The target is phosphoribosyl-AMP cyclohydrolase from Planctomycetota.

Target sequence: MGRDNCVWQLPLRPRAADLTNTVADQQTGLVPSLFLKDAAAMPIDLPREPDFAKAGGLVPAIAQDADNGDVLMMAWMNAEAFAETLATNRAVYFSRSRGKLWRKGEESGHVQTVVGIFVDCDADTVLLKVRQAGAACHEGYRSCFFRQITTTDTQVVGERLVDPAEAYRKKP

Starting binder sequence: MKFKSYEDAVALAKLMNEDSEEGRKKREEFAKIARYYLQNNSDLNDPEYVAFRIFFYRAALELRPEARKKFSELLNQ

A model of the two together, with the target as the first chain:
């Protein structure tokens, strides 16, 4: 079951693969004329969520590995970050400490290619399903959630993929 | 047409939200521009097309429900 068909699928231009696969049977009756009309002038569905006004301009955004389901990180998005994410299919966050957009991986190459976008039931939290290049964590782990807290200790779980001293020398 | 900052997209959307002759004209004007870009671009990585889509989505997120419906109808006619 593909995750390529999220509720926030880009409305401006249908993906060629989606159209090709869907329209292949167009001449068998009722459906082909609708698909020919749709293929020629695909309906544009405008994004209306998340509700940034209710959230005070920022919503939390969770990045989940699209292949294995691991939660990779959490950050924040404003409306500008979300619009750019939709337009580019690359994760863009808002850095509260820097007061500006954070285009994840722009400098390191550890980009997040978005393959699914979801909002929670209140429209104030975003879930991004991403294909993560390299490490999501500046500590070099694939996930930022590499320390497990138990009743007795804290354990590192997971594998360090990159040496932070080499990969993030100019701290982003 | 060159697409400007996010603030310009918000300002356009506020005009498009007006239930007035000016709002109707702004919705029509931008719908024509948007349809042009949709019909004449296939390279999602083209910088001008990327700038248009960022602007477009930013404006769309500011539309109130009634203006959004009217604008969507214009885009799809």
């Amino acid at each position: 079951m593909g995750r390529d068909n999220c509720v926030w699928q880009l409305p401006l231009r249908p993906r060629a693969a989606d159209l090709t696969n869907t329209v292949a049977d167009q001449q068998t009756g009722l459906v082909p004329s609708l698909f020919l009309k749709d293929a020629a002038a695909m309906p544009i569905d405008l994004p209306r969520e998340p509700d940034f006004a209710k959230a005070g301009g920022l919503v939390p955004a969770i990045a989940q590995d699209a292949d294995n389901g691991d939660v990779l990180m959490m950050a924040w998005m404003n409306a500008e970050a979300f619009a750019e994410t939709l337009a580019t299919n690359r994760a863009v966050y808002f850095s509260r400490s820097r007061g500006k957009l954070w285009r994840k991986g722009e400098e390191s190459g550890h980009v997040q290619t978005v393959v699914g976008i979801f909002v929670d039931c209140d429209a104030d939290t975003v879930l991004l399903k991403v294909r993560q290049a390299g490490a999501a964590c500046h500590e070099g782990y694939r996930s930022c959630f590499f320390r497990q807290i138990t009743t007795t200790d804290t354990q590192v779980v997971g594998e360090r993929l990159v040496d932070p001293a080499e990969a993030y020398r100019k701290k982003p | 047409m060159k697409f400007k900052s996010y603030e310009d997209a918000v300002a356009l959307a506020k005009l498009m939200n007006e239930d007035s002759e000016e709002g109707r004209k702004k919705r029509e004007e931008f719908a024509k521009i948007a349809r042009y870009y949709l019909q004449n671009n296939s390279d999602l990585n083209d910088p001008e097309y990327v700038a248009f889509r960022i602007f477009f989505y930013r404006a769309a997120l500011e539309l109130r429900p009634e203006a959004r419906k009217k604008f969507s109808e214009l885009l799809n006619q």

All structures here are predicted, and every verdict on binding is computed from them rather than measured.

The first variant makes the substitution S72Y in helix 4 of the binder, where the serine just grazes target I44 and L46. Once S72Y is adopted, the binder is predicted to hold the target far more loosely. No reliable docked arrangement emerges, but a tyrosine may simply be too large to sit so close to this target loop.

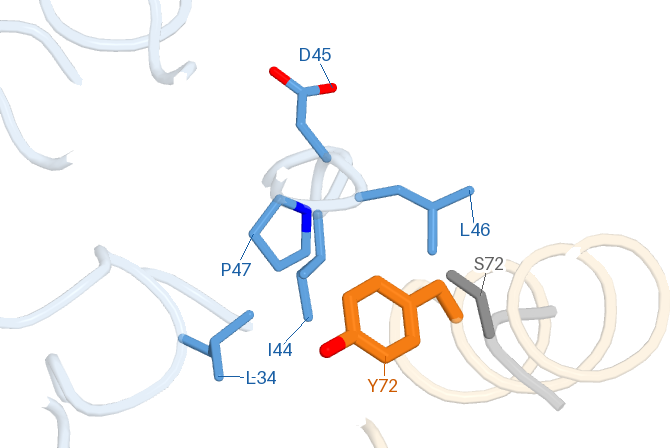
S72Y near target I44, D45 and L46, with the old side chain in gray, the new one in orange and target residues in blue. Only one of the repeated predictions is pictured each time, with dashes for its possible hydrogen bonds; the text follows the consensus of the predictions, so the two can differ.

F56T, Y57F and L61F alter helix 3 together. F56 rests on target L46, Y57 on target P47, A83, L86 and A87, and L61 on target P47, R48 and F82. The model indicates severely impaired binding and cannot place the binder with confidence. Reshaping three hydrophobic contacts at once plausibly spoils the fit, though no single substitution can be blamed.

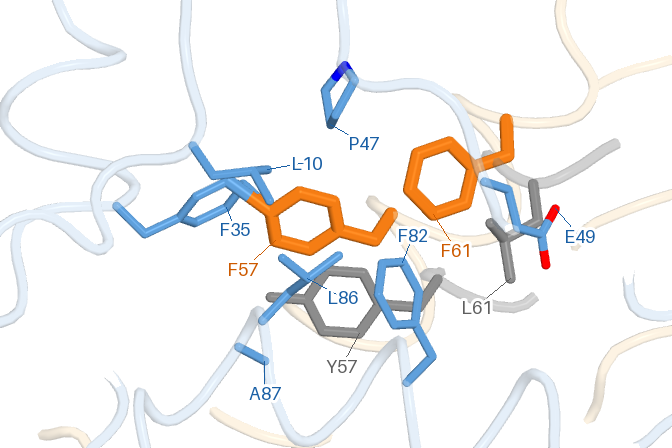
Y57F and L61F with target F35, P47, F82, L86 and A87.

F71Y adds a hydroxyl to a helix 4 ring that lies against target L46. If it is made, the binder is expected to bind much worse. The complex becomes uncertain, perhaps because a polar group is poorly accommodated where the ring meets the leucine and the binder's own core.

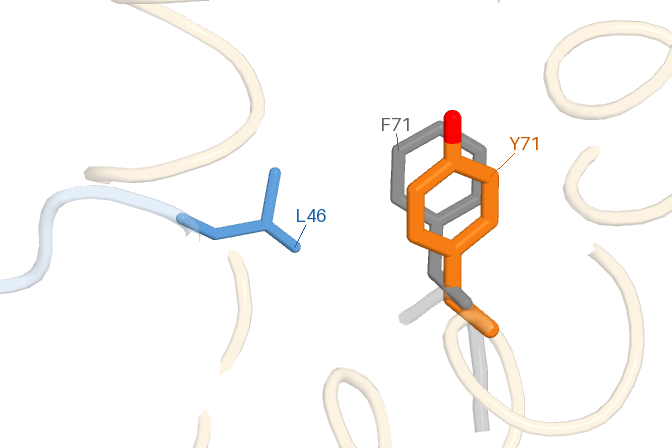
F71Y beside target L46, with the variant overlaid on the parent's pose.

Y57V shortens the side chain that spans target P47, A83, L86 and A87. Computationally, this variant probably compares unfavorably with the parent sequence. The valine keeps the three helical residues and finds target F35, but loses P47. As the binder moves, its R68 and S72 gain hydrogen bonds to the target backbone and I54 reaches target T88, while A60 leaves target L46. Valine may be too short to bridge the target's helix and loop.

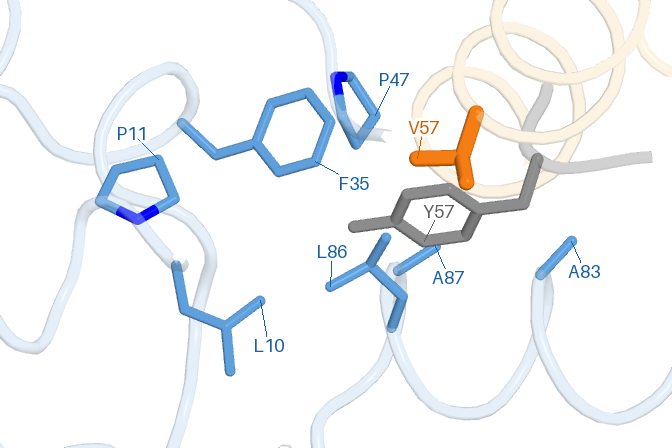
Y57V with target F35, P47, A83, L86 and A87.

The next variant combines F56M, R68E and N76I. F56 touches target L46. R68 lies along target L46 and the like-charged R48 and hydrogen bonds to the backbone of target P47, while N76 contacts target P43 and I44, bonding to the latter's backbone. With these in place, predicted binding is far looser, and no dependable pose is found. Glutamate might seem a better neighbor for R48, but neither it nor isoleucine can donate those side-chain hydrogen bonds, a possible cost that cannot be separated from F56M.

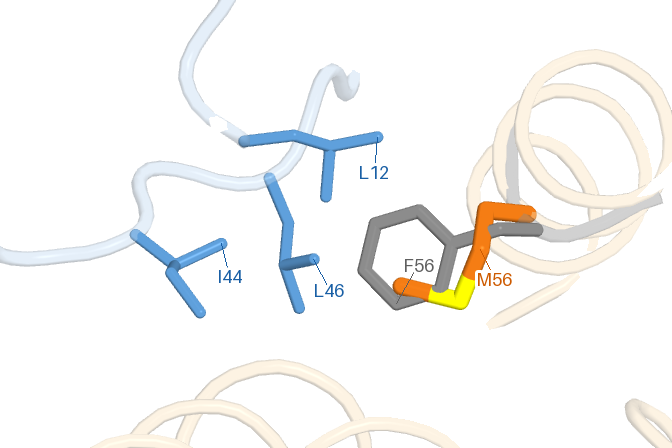
F56M near target L12, I44 and L46, with the variant overlaid on the parent's pose.

L38F, N41F and P47E come as a group. L38, in helix 2, touches target I44, whereas the binder's N41 and P47 have no persistent partner on the target. The model reports badly impaired binding. The docking is too uncertain to show which substitution is responsible, or why.

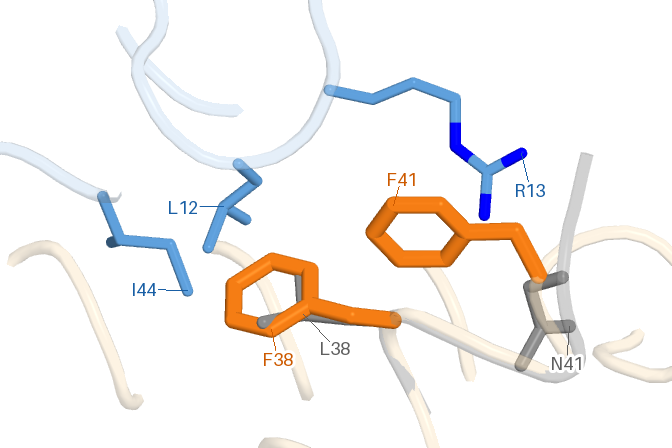
L38F and N41F near target L12, R13 and I44, with the variant overlaid on the parent's pose.

A60S changes a helix 3 alanine that nestles against target L46 and P47. If it is introduced, the binder should bind far worse, according to the prediction. No convincing complex forms. A hydroxyl in this nonpolar spot would likely shed its water without finding a hydrogen-bond partner.

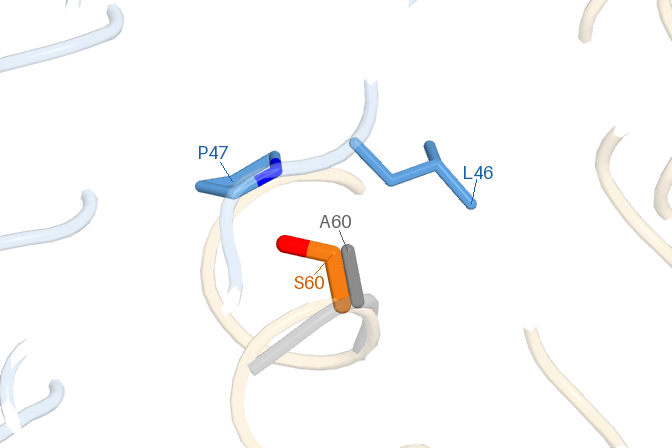
A60S against target L46 and P47, with the variant overlaid on the parent's pose.

Y49F removes a hydroxyl from a helix 3 residue that has no lasting contact with the target. By computation, the variant binds more favorably than the parent sequence, and it becomes the new parent. F49 makes no consistent contact either, so the contacts do not explain the gain.

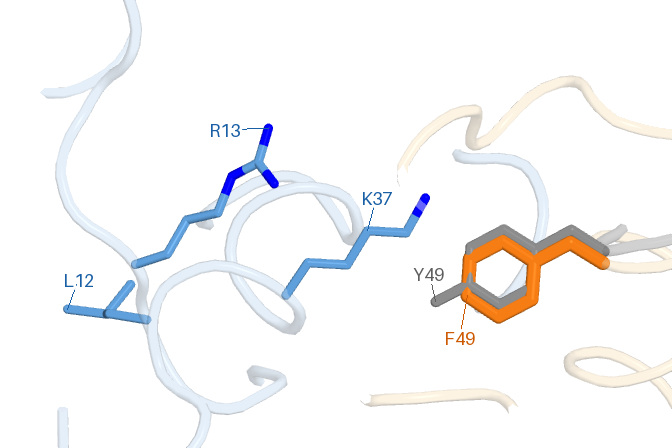
Y49F with target L12, R13 and K37.

Y57L replaces the tyrosine that, in this parent, touches target W8 as well as P47, A83, L86 and A87. With leucine there, the binder is predicted to bind about as before, and the parent sequence is kept. L57 trades W8 for target F35 and holds the other four. In the shifted pose, binder L38 moves from target I44 to L34, and R53 no longer lies against target A87. Leucine reaches P47 where valine did not, suggesting that hydrophobic reach matters more here than an aromatic ring.

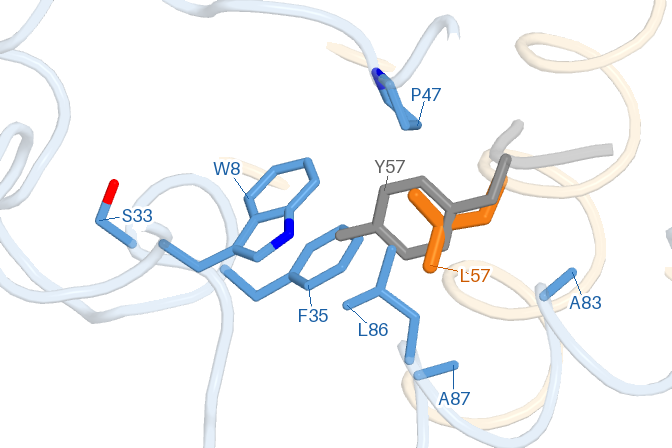
Y57L with target W8, F35, P47, A83, L86 and A87.

R53L, I54S and L63V follow. R53 rests against target A87 and hydrogen bonds to its backbone, I54 contacts target E84 and A87, and L63 only brushes target L46. The modelled result is greatly impaired binding, without a trustworthy pose. Losing both a hydrogen-bond donor and nonpolar cover at the end of the target helix could account for it, though the individual effects are unknown.

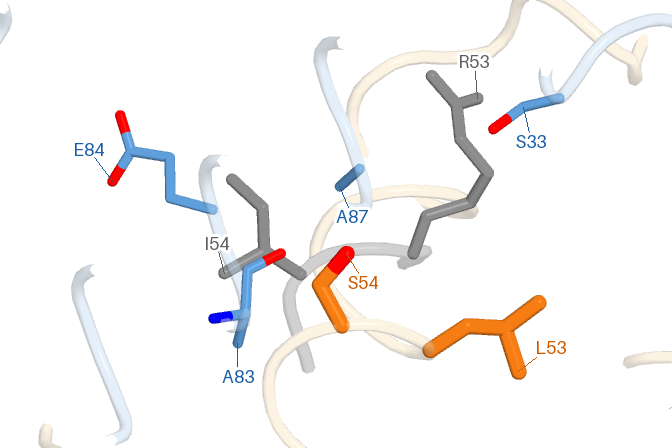
R53L and I54S near target A83, E84 and A87, with the variant overlaid on the parent's pose.

L38F now appears alone, enlarging the side chain that meets target I44. If it is made, the binder is expected to bind better, and the substitution joins Y49F in the parent sequence. F38 stays on I44, and the binder resettles so that F56 also reaches I44 and L61 meets target A79. The ring probably helps enclose the isoleucine more fully. The earlier setback may therefore have come from N41F or P47E, although that variant also lacked Y49F.

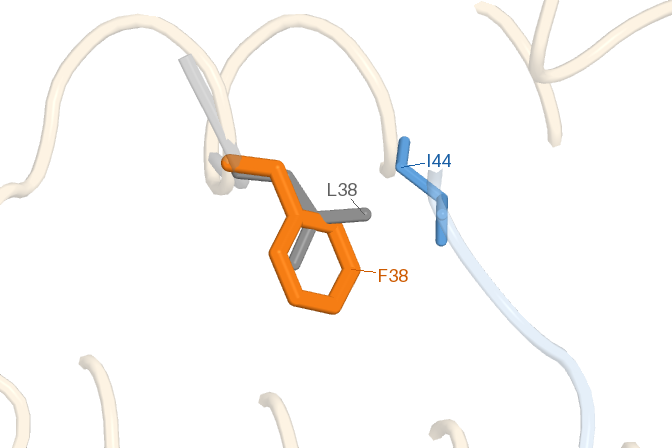
L38F beside target I44, with the old binder overlaid on the new pose.

K4W, A51P and F55L are then combined. K4 has no regular target contact, A51 skims target W8, and F55 lies against that same tryptophan. Computationally, this binder compares very unfavorably with the parent sequence, and its placement is unresolved. A proline could distort helix 3 and the leucine gives up an aromatic contact, but neither is tested alone.

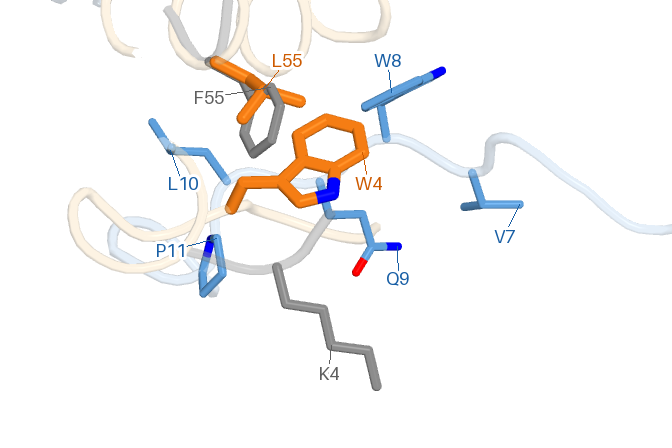
K4W and F55L near target V7, W8 and L10, with the variant overlaid on the parent's pose.

Q39E puts a negative charge on a helix 2 residue with no stable target contact. Once it is adopted, predicted binding stays much as it was, so the parent sequence stands. The pose moves, yet E39 only grazes target L36, apparently too peripheral a contact to matter.

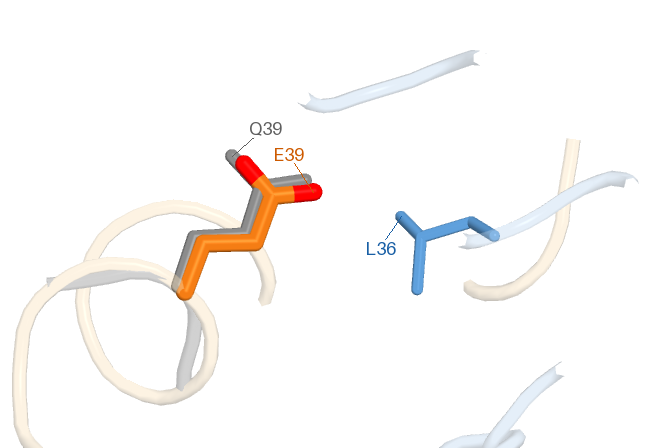
Q39E near target L36, with the old binder overlaid on the new pose.

Y6W, F30M and F71Y make up another variant. Y6, in helix 1, touches target E80 and L101 and hydrogen bonds to target E84. F30 has no sustained target contact, and F71 sits on target L46. The model points to strongly impaired binding. The binder shifts, none of the three new residues holds a steady contact, and L61 loses target A79. Losing the bond to E84 may contribute, but F71Y was already very damaging by itself.

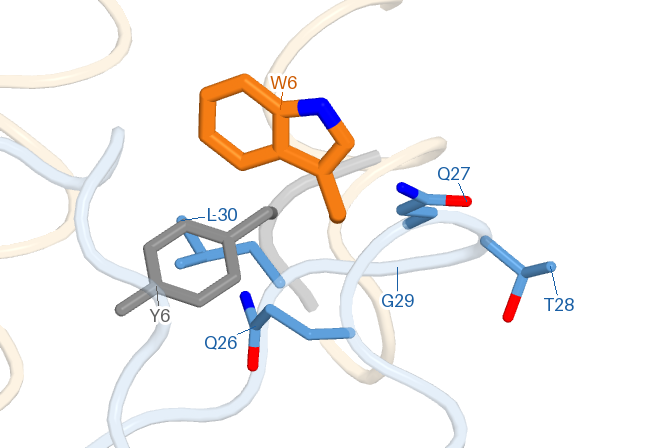
Y6W with target Q26, Q27, T28, G29 and L30, with the old binder overlaid on the new pose.

V50Y enlarges a helix 3 residue that lightly touches target A87 and T88. If it is made, the prediction is that the binder will bind worse. Y50 does settle against T88, and binder R58 and L61 gain target A83, but A60 comes off target L46. The bulky ring may lever helix 3 away from the loop, so that the added contacts cost a more useful one.

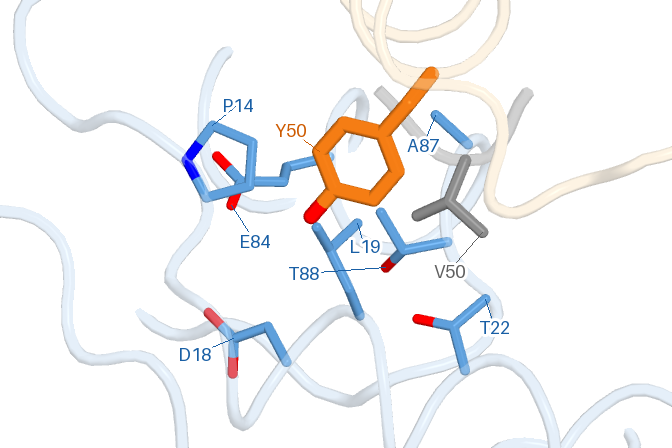
V50Y with target E84, A87 and T88.

F3M, L61I and F71Y are made together. F3 has no enduring target contact, L61 meets target P47, A79 and F82, and F71 touches target L46. In the computation, the variant binds far less favorably than the parent sequence. In an altered pose, M3 reaches target W8, and I61 keeps F82 while exchanging P47 and A79 for target E49, F52 and A83. Y71 still touches L46, so that contact alone is not enough. F71Y is again a suspect, though the repositioning of residue 61 may add to the damage.

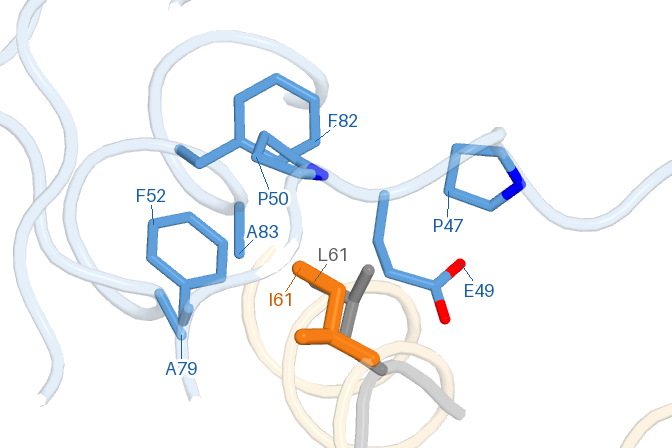
L61I with target P47, E49, F52, A79, F82 and A83.

M1L, A51M and I54M change the N-terminus and helix 3. M1 brushes target D4, N5 and C6, A51 is marginally in touch with target W8, and I54 contacts target E84 and A87. Once these are adopted, the binder is predicted to bind more tightly, and all three are carried forward. L1 has no steady partner, M51 lies against W8, and M54 retains E84 and A87. With a shift in pose, binder F38 adds target L36 and L61 regains target R48, while Y6 loses target L101. A long, flexible methionine suits a tryptophan face, but the credit belongs to the three substitutions jointly.

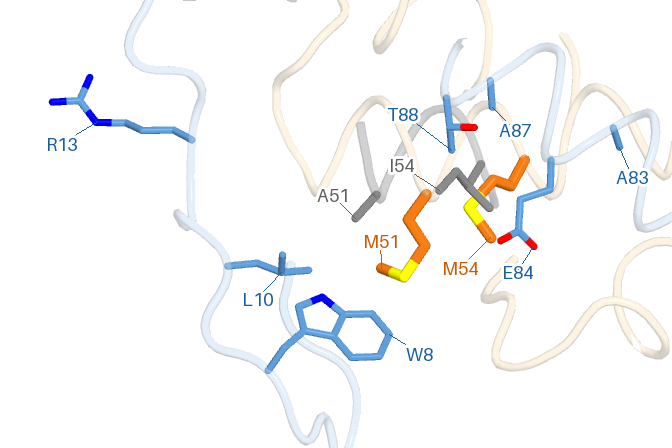
A51M and I54M with target W8, E84 and A87.

That variant is the best design overall. It carries M1L, L38F, Y49F, A51M and I54M, has a confidently modelled interface, and is predicted to bind far better than the starting binder.

Final binder sequence: LKFKSYEDAVALAKLMNEDSEEGRKKREEFAKIARYYFQNNSDLNDPEFVMFRMFFYRAALELRPEARKKFSELLNQ

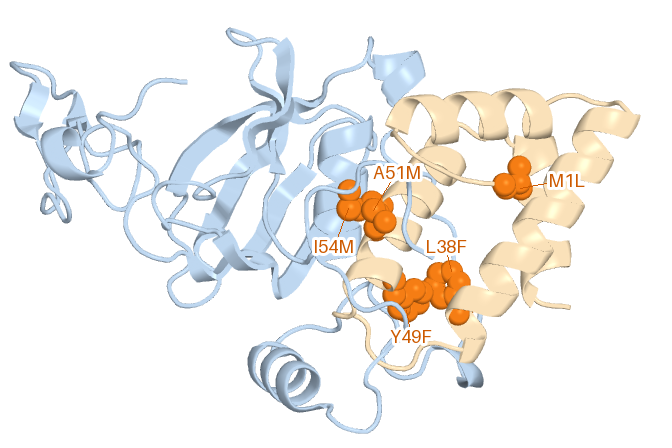
The final complex, with the target in pale blue, the binder in pale orange and side chains that differ from the start as orange spheres.

The predictions favor a binder that surrounds the target's I44, L46 and P47 loop with well-fitted nonpolar side chains. On the binder, that means phenylalanines at 38, 56 and 71, alanine at 60 and leucines at 61 and 75. Position 57 appears to need enough hydrophobic reach to join target P47 to A83, L86 and A87, which tyrosine and leucine both supply. The best design also has phenylalanine at 49, and methionines at 51 and 54 against target W8 and the E84 and A87 patch, though the methionines are never tested separately.

Polar contacts accompany this packing. Binder R53, R68 and N76 hydrogen bond to the target backbone at A87, P47 and I44, respectively, while Y6 bonds to target E84 and R58 forms a salt bridge with target E80. These seem worth keeping, although they were changed only in combinations or not at all. The predictions argue against added hydroxyls at binder positions 60 and 71, bulky tyrosines at 50 and 72, and probably a side chain as short as valine at 57.